Side-chain changes in an antibody Fv directed at sporulation protein YqfC

The target is sporulation protein YqfC from Eubacteriales: MEIPEDTFPGCAYLQLFGNRQMKLENYSRIIDYDEKKLLLQCKTCQIELFGHDLLIREYSGTRLTVAGCIEQITFL

The starting Fv, with each chain numbered sequentially, is: VH: QVQLQESGPELVKPGASVKISCKASGYTFTDYAMSWVKQSNGKSLEWIGIIFPKDGVANYNQKFKGKATLTVDQASSTAYMQLNSLTSEDSAVYYCVRVADSDSPFDYWGQGTTLTVSS VL: DIVLTQSPSSIYASLGERVTLTCKASQDIKGWLNWFQQKPGKSPKTLIYRASTLADGVPSRFSGGGSGQDYSLTISSLEFEDIGIYYCLQDYTSRPTFGGGTRLEIK

The predicted pose of the binder on its target:
Amino acid sequence: MEIPEDTFPGCAYLQLFGNRQMKLENYSRIIDYDEKKLLLQCKTCQIELFGHDLLIREYSGTRLTVAGCIEQITFL
Amino acid sequence: QVQLQESGPELVKPGASVKISCKASGYTFTDYAMSWVKQSNGKSLEWIGIIFPKDGVANYNQKFKGKATLTVDQASSTAYMQLNSLTSEDSAVYYCVRVADSDSPFDYWGQGTTLTVSS
Amino acid sequence: DIVLTQSPSSIYASLGERVTLTCKASQDIKGWLNWFQQKPGKSPKTLIYRASTLADGVPSRFSGGGSGQDYSLTISSLEFEDIGIYYCLQDYTSRPTFGGGTRLEIK
């Protein structure tokens, strides 16, 4: 029996390319950002990234691409 | 037609503050980050910081923390930079610059705002 | 911070000459190097991004190259309108930095 495809409306989509890049869709806003930290508001939670050399490479609408070295992701 | 229109020249005394505006037109203001750049002595370029207009979040060059404050007004599509505790070393031309996707940063520049700090 | 060293600081060249400017980074910047032209009295204008990609509307006589720490901008045939200051910029890190500029003049 296959698990049904997850269709949560308005949920953030995170794509990780190792620990060096994260693509995010459907976030609500950036709360805090520097080379060590990125804090994001989403519909049902906050997402907190810690690492080093964090850099927002793409910023458009509700899409975001973060590069650098991601060491920790926390859902708050 | 993307255009960044900065406020006019400023002549101020040491110790004062100034707020430079950058009015954006020809694109969706909240879809692009905005950077500010200082040009000293007609040549030396320094990055001051970046603001993300949808969110109002800014990240600063360490050298300019406490000196510069970046804000936006989404309703008027305008970015602002406030410079505090001015000295003669702050005399420069200041540019706002649109930050595009990762492949073409700093693609449109304002015309520059000349700041002169004199006693 | 990543230091960008541009050389030479000034170039005097004749119309039609091939001109090459260099930008050396203090560390590998993985091709995240951009070139800007500032004509007298004007704002900077993007010429090249990602080391070698021409920005829209830039004449094909401009080209960029290099990798790692060593980058160059070439003007294949110098024209009078090319007078100005040329800057490199790295945006490899979240703290972008500029080179000191190369002033280009016509003999």
């Amino acid at each position: 029996m296959e698990i049904p495809e997850d269709t949560f409306p308005g949920c953030a989509y995170l794509q990780l390319f190792g620990n060096r890049q994260m693509k995010l869709e459907n976030y609500s806003r950036i709360i805090d950002y520097d080379e060590k930290k990125l804090l994001l508001q989403c519909k049902t939670c906050q997402i907190e990234l810690f690492g080093h050399d964090l850099l927002i490479r793409e910023y458009s609408g509700t899409r975001l691409t973060v590069a650098g070295c991601i060491e920790q992701i926390t859902f708050l | 037609q993307v255009q960044l229109q900065e406020s006019g020249p400023e002549l101020v005394k040491p110790g004062a503050s100034v707020k430079i505006s950058c009015k954006a037109s020809g694109y969706t203001f909240t879809d692009y980050a905005m950077s500010w750049v200082k040009q000293s002595n007609g040549k030396s370029l320094e990055w001051i910081g970046i603001i993300f207009p949808k969110d109002g979040v800014a990240n600063y060059n360490q050298k300019f923390k406490g000196k510069a404050t970046l804000t936006v007004d989404q309703a008027s599509s305008t970015a602002y930079m406030q410079l505090n505790s001015l000295t003669s070393e702050d005399s420069a031309v200041y540019y706002c610059v649109r930050v595009a996707d990762s492949d073409s940063p700093f693609d449109y520049w304002g015309q520059g705002t000349t700041l002169t700090v004199s006693s | 911070d990543i230091v960008l060293t541009q050389s030479p600081s000034s170039i005097y060249a004749s119309l039609g000459e091939r001109v090459t400017l260099t930008c050396k980074a203090s560390q590998d910047i993985k091709g995240w190097l951009n070139w800007f032209q500032q004509k007298p009295g004007k704002s900077p204008k993007t010429l090249i991004y990602r080391a070698s990609t021409l920005a829209d509307g830039v004449p094909s006589r401009f080209s960029g190259g290099g990798s790692g720490q060593d980058y160059s901008l070439t003007i294949s045939s110098l024209e009078f309108e090319d007078i100005g200051i040329y800057y490199c910029l790295q945006d490899y890190t979240s703290r972008p930095t500029f080179g000191g500029g190369t002033r280009l003049e016509i003999k």

All structures and outcomes described here are computed predictions, and none has been tested by experiment.

1. The predicted binding outcome for heavy D55E with heavy S104M, relative to the starting design, is a loss. In CDR-H2, heavy D55 hydrogen-bonds to target Y59 and to the backbone of target I30. The longer glutamate keeps both bonds, while heavy 104 in CDR-H3 makes no lasting contact as either serine or methionine. A bond from heavy D31 to the target G61 backbone disappears, but the contacts otherwise explain little. The starting Fv remains the working design.

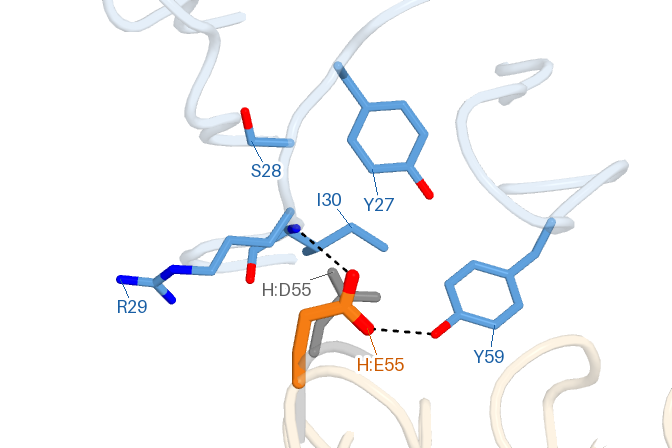
Heavy D55E beside target R29, I30 and Y59, with the old side chain in gray, the new one in orange and target residues in blue. In every panel, a dashed line is a polar contact in that particular model; only those that persist from model to model count as bonds in the text.

2. Heavy D55E with heavy A58L seems to hurt predicted binding severely. Heavy A58 only grazes target Y33 beforehand, and the variant cannot be placed reliably on the target. Enlarging two nearby CDR-H2 residues may disturb the fit of the loop, and neither change is kept.

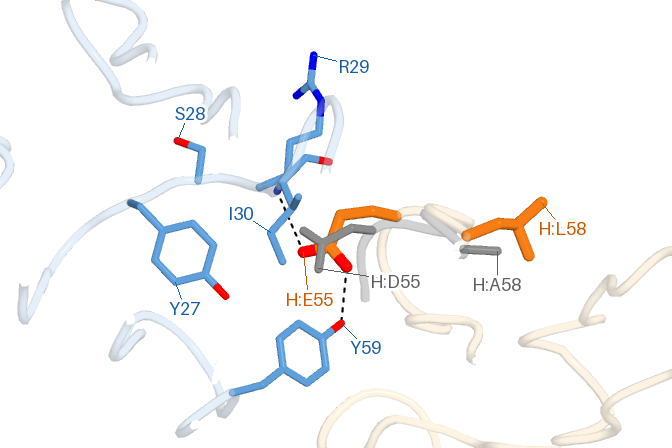
Heavy D55E and A58L, with target R29, I30 and Y59.

3. Should heavy D55F and light R95D be made, recognition of the target is expected to deteriorate sharply. No dependable complex emerges. Phenylalanine cannot supply the side-chain hydrogen bonds of heavy D55, which is a plausible cause. Light R95 in CDR-L3 has no stable target contact, although reversing its charge could act indirectly.

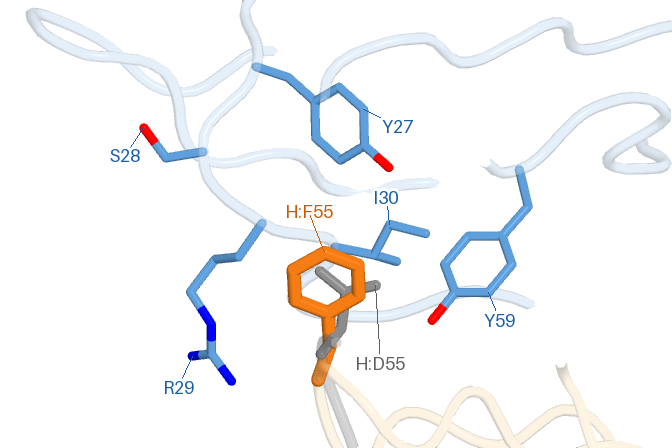
Heavy D55F beside target R29, I30 and Y59.

4. Against the working design, the computed outcome for heavy D55N with light Y92W is a large loss, with the binding geometry left uncertain. Asparagine has the size of aspartate but trades a charged oxygen for a hydrogen-bond donor, which may suit the target I30 backbone poorly. Light Y92 bonds to target R57 through its backbone, but a cost from the bulkier tryptophan cannot be excluded.

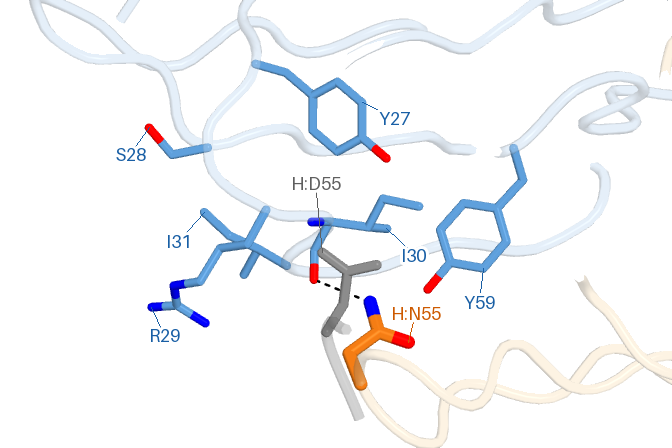
Heavy D55N beside target R29, I30, I31 and Y59.

5. Heavy D101S with heavy S104M seems, in the model, to help binding. Heavy 101, formerly just brushing target R57, now forms a backbone-to-backbone hydrogen bond with target Y59, and heavy D103 forms another with target R57. Heavy M104 lies against target I56, R57, E58 and Y59, where serine had no lasting contact. This pairing of CDR-H3 with a target strand probably outweighs the lost bond between heavy D31 and target G61. The same methionine found no partner in step 1, so its role appears to depend on context. Both changes enter the working design.

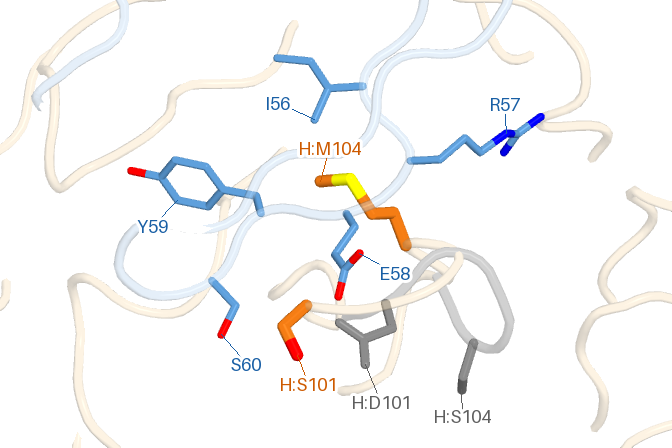
Heavy D101S and S104M, with target I56, R57, E58 and Y59.

6. Should light D91A and light Y92L be made, recognition is predicted to continue essentially unaltered. Both CDR-L3 positions hydrogen-bond to target R57 through their backbones, before and after. This probably explains why the charge and the aromatic ring can be spared here. The working design stays as it is.

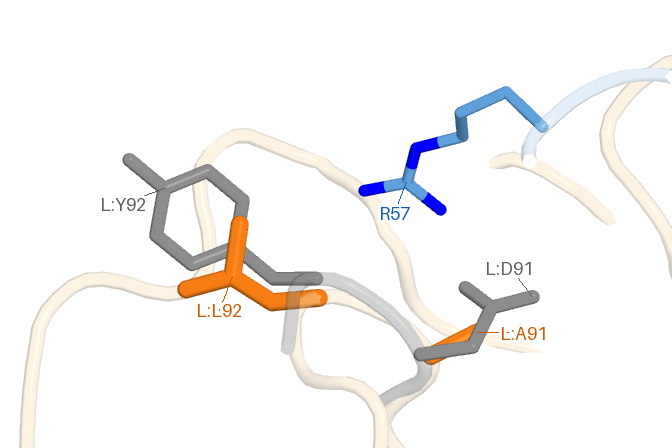
Light D91A and Y92L, with target R57.

7. For heavy S102N with heavy M104V, the modelled binding outcome is a loss. Heavy 102 gives up its marginal contact with target R57 and E58, and the short, branched valine retains none of the methionine's packing. The backbone bonds from heavy S101 and D103 also vanish, suggesting that packing and strand pairing support each other, although either change could be responsible.

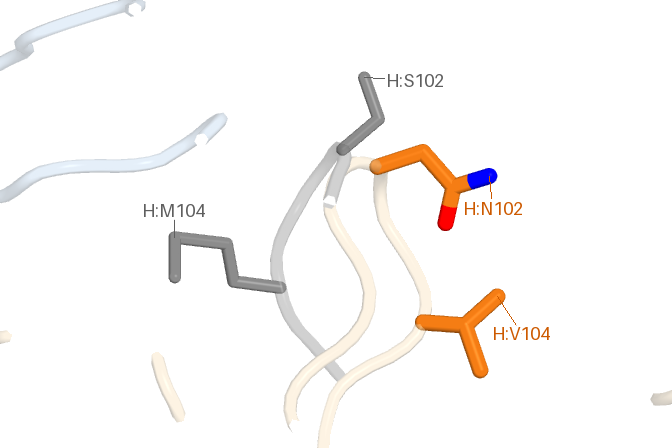
Heavy M104V and S102N, with the old binder laid onto the new pose and no target residue close enough to draw.

8. Heavy F52V with light Y92R appears to hurt computed binding greatly, leaving no trustworthy arrangement of the complex. In CDR-H2, heavy F52 rests against target I30, Y33, I56 and Y59, a hydrophobic patch that valine is probably too small to cover. The new light R92 also introduces a positive charge at a position next to target R57.

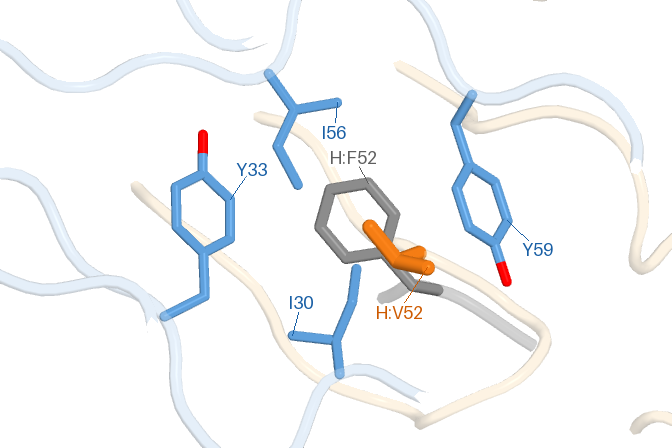
Heavy F52V among target I30, Y33, I56 and Y59.

9. If heavy T30L and heavy F52I are made, predicted recognition deteriorates markedly, and the Fv has no well-defined placement. Heavy T30 in CDR-H1 only skims target Y59, so suspicion falls mainly on the loss of the heavy F52 ring. Isoleucine is hydrophobic too, but its branched shape may be a poor substitute for a flat aromatic face.

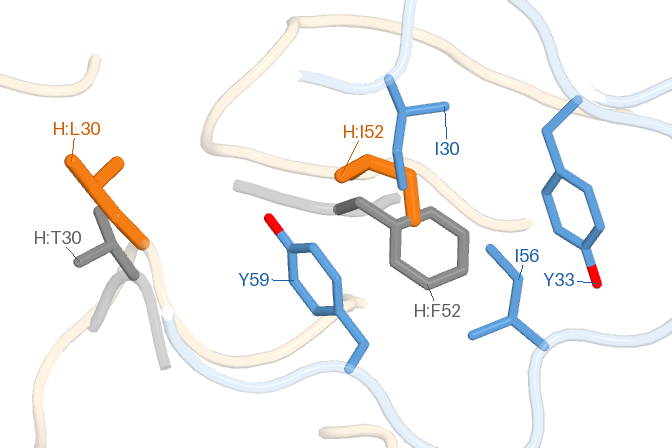
Heavy F52I and T30L, with target I30, Y33, I56 and Y59.

10. The expected outcome for heavy P53R with light Y92D, compared with the working design, is a large loss of binding. Heavy P53 scarcely meets target Y59, light Y92 uses its backbone, and the variant yields no reliable structure, so the contacts offer no explanation. Proline may help to shape the loop carrying heavy F52 and D55.

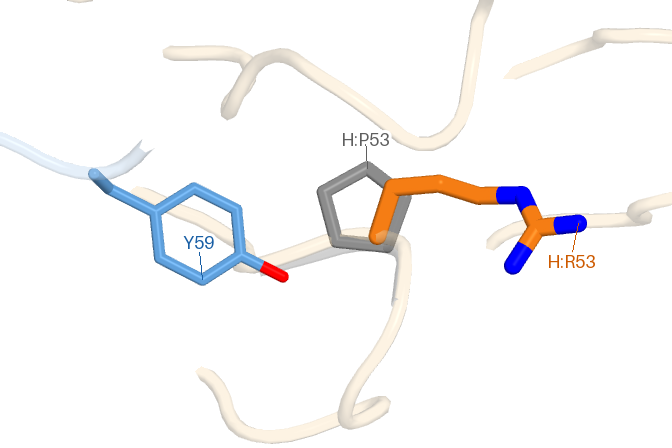
Heavy P53R beside target Y59.

11. Heavy F52Y with heavy S101T seems to do great harm to modelled binding. Tyrosine keeps target Y33, I56 and Y59 but loses target I30, perhaps because its hydroxyl fits the patch poorly. Threonine loses the backbone bond to target Y59 and merely brushes target Y59 and S60. Heavy D103 also releases target R57, and heavy M104 leaves target I56 and R57, so the damage spans two loops.

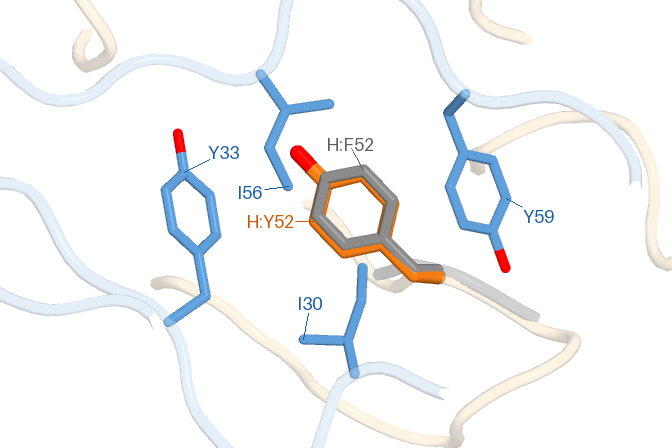
Heavy F52Y among target I30, Y33, I56 and Y59.

12. Should heavy T30S and heavy S101N be made, recognition is predicted to deteriorate. Heavy 30 remains marginal to target Y59. Heavy N101 packs against target E58 and Y59 and bonds to the latter's backbone, but the backbone-to-backbone bonds of heavy 101 and 103 are gone. Heavy V57 loses target I31 and heavy M104 loses target I56, although heavy D31 regains target G61. The smaller serine may permit closer pairing with the strand.

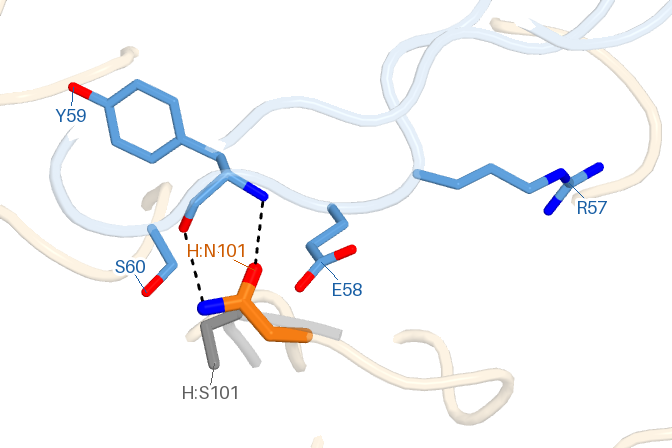
Heavy S101N beside target R57, E58, Y59 and S60.

13. The computed binding outcome for heavy A33P with heavy G56E is a gain over the working design. In CDR-H1, proline packs against target Y59, which alanine hardly reached, and its ring may also stiffen the loop. Heavy 56 has no persistent contact before or after. Heavy K54 loses its backbone bond to target Y59, and heavy M104 leaves target E58 and Y59. The proline contact is the visible candidate for the gain, but neither change is isolated, and both join the working design.

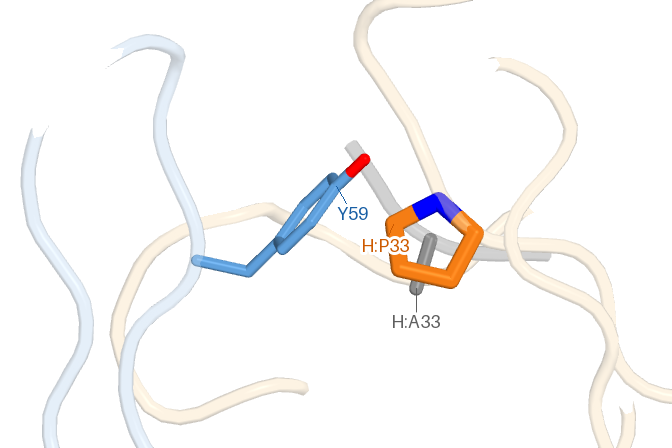
Heavy A33P beside target Y59.

14. Heavy D55S with light S94A seems to hurt predicted binding badly, and the complex is no longer modelled with confidence. Serine is uncharged and probably too short to bridge target I30 and Y59 as aspartate does. Light S94 normally rests on target L55, so trimming it may contribute.

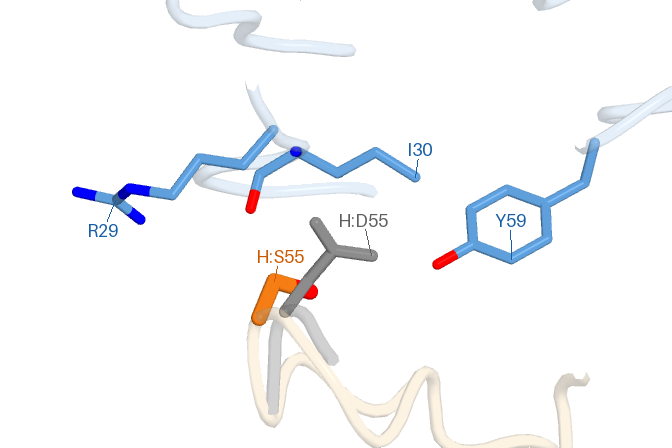
Heavy D55S with target R29, I30 and Y59, the variant laid onto the earlier design's pose.

15. If heavy D55Y and heavy M104A are made, recognition is expected to deteriorate steeply. Tyrosine lies against target Y27, R29, I30 and Y59 but makes neither of the aspartate's hydrogen bonds, while alanine loses the methionine's hold on target R57. Heavy F52 parts from target I30, and the backbone bonds of heavy S101 and D103 disappear. Broader packing at heavy 55 apparently cannot compensate for these losses.

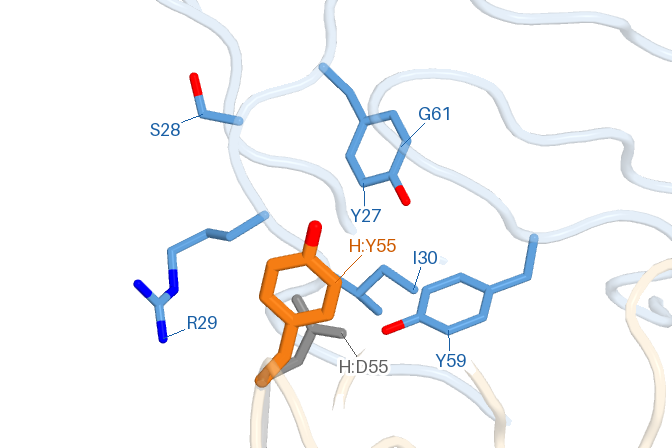
Heavy D55Y beside target Y27, R29, I30 and Y59.

16. For heavy F52Y with light Y92F, the predicted binding outcome is a large loss. Light F92 preserves the backbone bond to target R57, and heavy K54 recovers its bond to target Y59, but heavy Y52 again loses target I30. Since light 92 accepted leucine in step 6, the hydroxyl added at heavy 52 is the likelier cause.

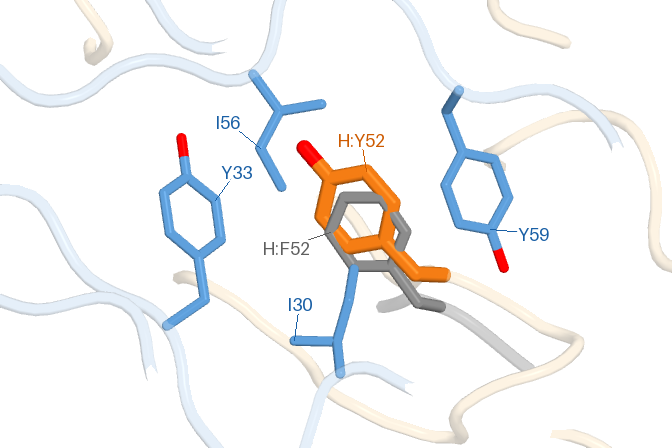
Heavy F52Y with target I30, Y33, I56 and Y59.

17. Heavy P33K with heavy F52I appears very damaging to computed binding, and no credible placement is found. Both original residues pack against target Y59. A flexible, charged lysine seems ill suited to replace the compact proline, while isoleucine, as in step 9, removes the ring that covers the hydrophobic patch.

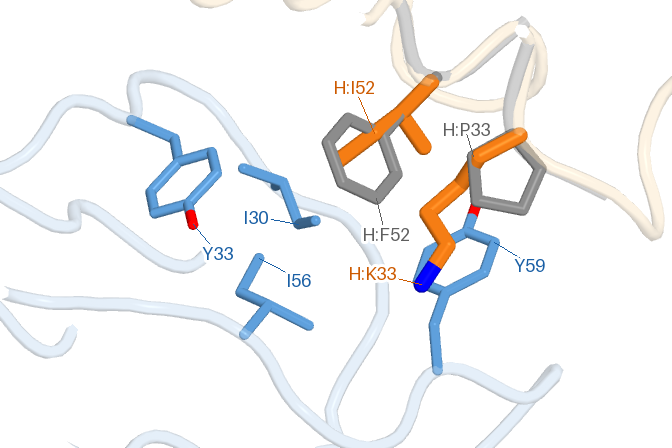
Heavy F52I and P33K with target I30, Y33, I56 and Y59, the variant laid onto the earlier design's pose.

18. Should heavy D55Q and light S94W be made, modelled recognition deteriorates greatly, and the new contacts cannot be assigned. Glutamine is longer than aspartate and neutral, which may spoil the bonds to target I30 and Y59. Tryptophan may also crowd target L55, against which the small light S94 sits.

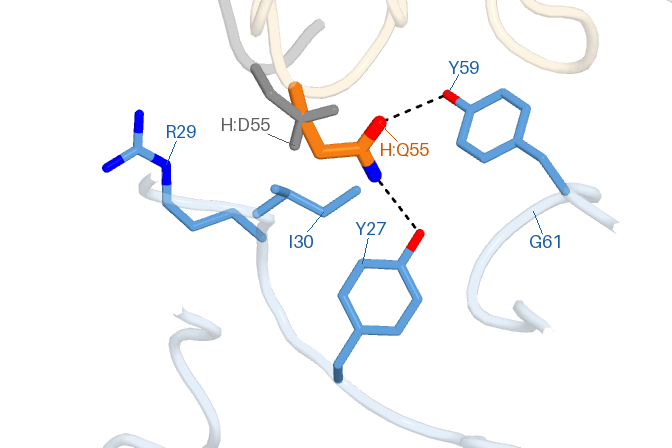
Heavy D55Q beside target Y27, R29, I30 and Y59.

The best design overall comes from step 13 and carries heavy A33P, G56E, D101S and S104M. It has a confidently modelled interface and is predicted to bind far better than the starting Fv. Its sequence is: VH: QVQLQESGPELVKPGASVKISCKASGYTFTDYPMSWVKQSNGKSLEWIGIIFPKDEVANYNQKFKGKATLTVDQASSTAYMQLNSLTSEDSAVYYCVRVASSDMPFDYWGQGTTLTVSS VL: DIVLTQSPSSIYASLGERVTLTCKASQDIKGWLNWFQQKPGKSPKTLIYRASTLADGVPSRFSGGGSGQDYSLTISSLEFEDIGIYYCLQDYTSRPTFGGGTRLEIK

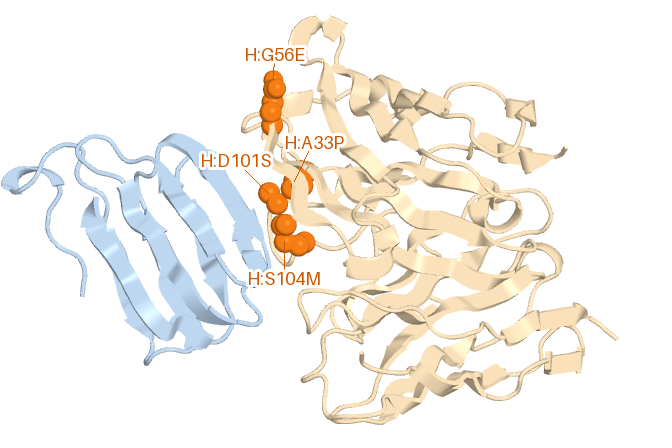
The whole final complex, with the target in pale blue, the binder in pale orange and side chains that differ from the start as orange spheres.

The predictions favor a binder anchored through CDR-H2. Heavy 52 is best served by phenylalanine against target I30, Y33, I56 and Y59, and heavy 55 by a short, acidic aspartate that bonds to target Y59 and the target I30 backbone. Beside them, heavy V57 and N59 cover target I30 through D34. Every variant altering heavy 52 or 55 fares worse, even with a close chemical relative, although each also carries a second change.

They also favor a CDR-H3 that pairs its backbone with target R57 and Y59, as seen with a small serine at heavy 101 and a long, flexible methionine at heavy 104. Proline at heavy 33, introduced together with heavy E56, adds packing against target Y59. Light W32 rests against target R57 and light S94 against target L55, while light 91 and 92 hold target R57 through their backbones and tolerate at least alanine and leucine, respectively.

On these predictions, the changes to avoid are branched aliphatic residues or tyrosine at heavy 52, replacements for the aspartate at heavy 55, larger residues at heavy 101 and shorter ones at heavy 104. More tentatively, heavy P53 and light S94 are also best left in place.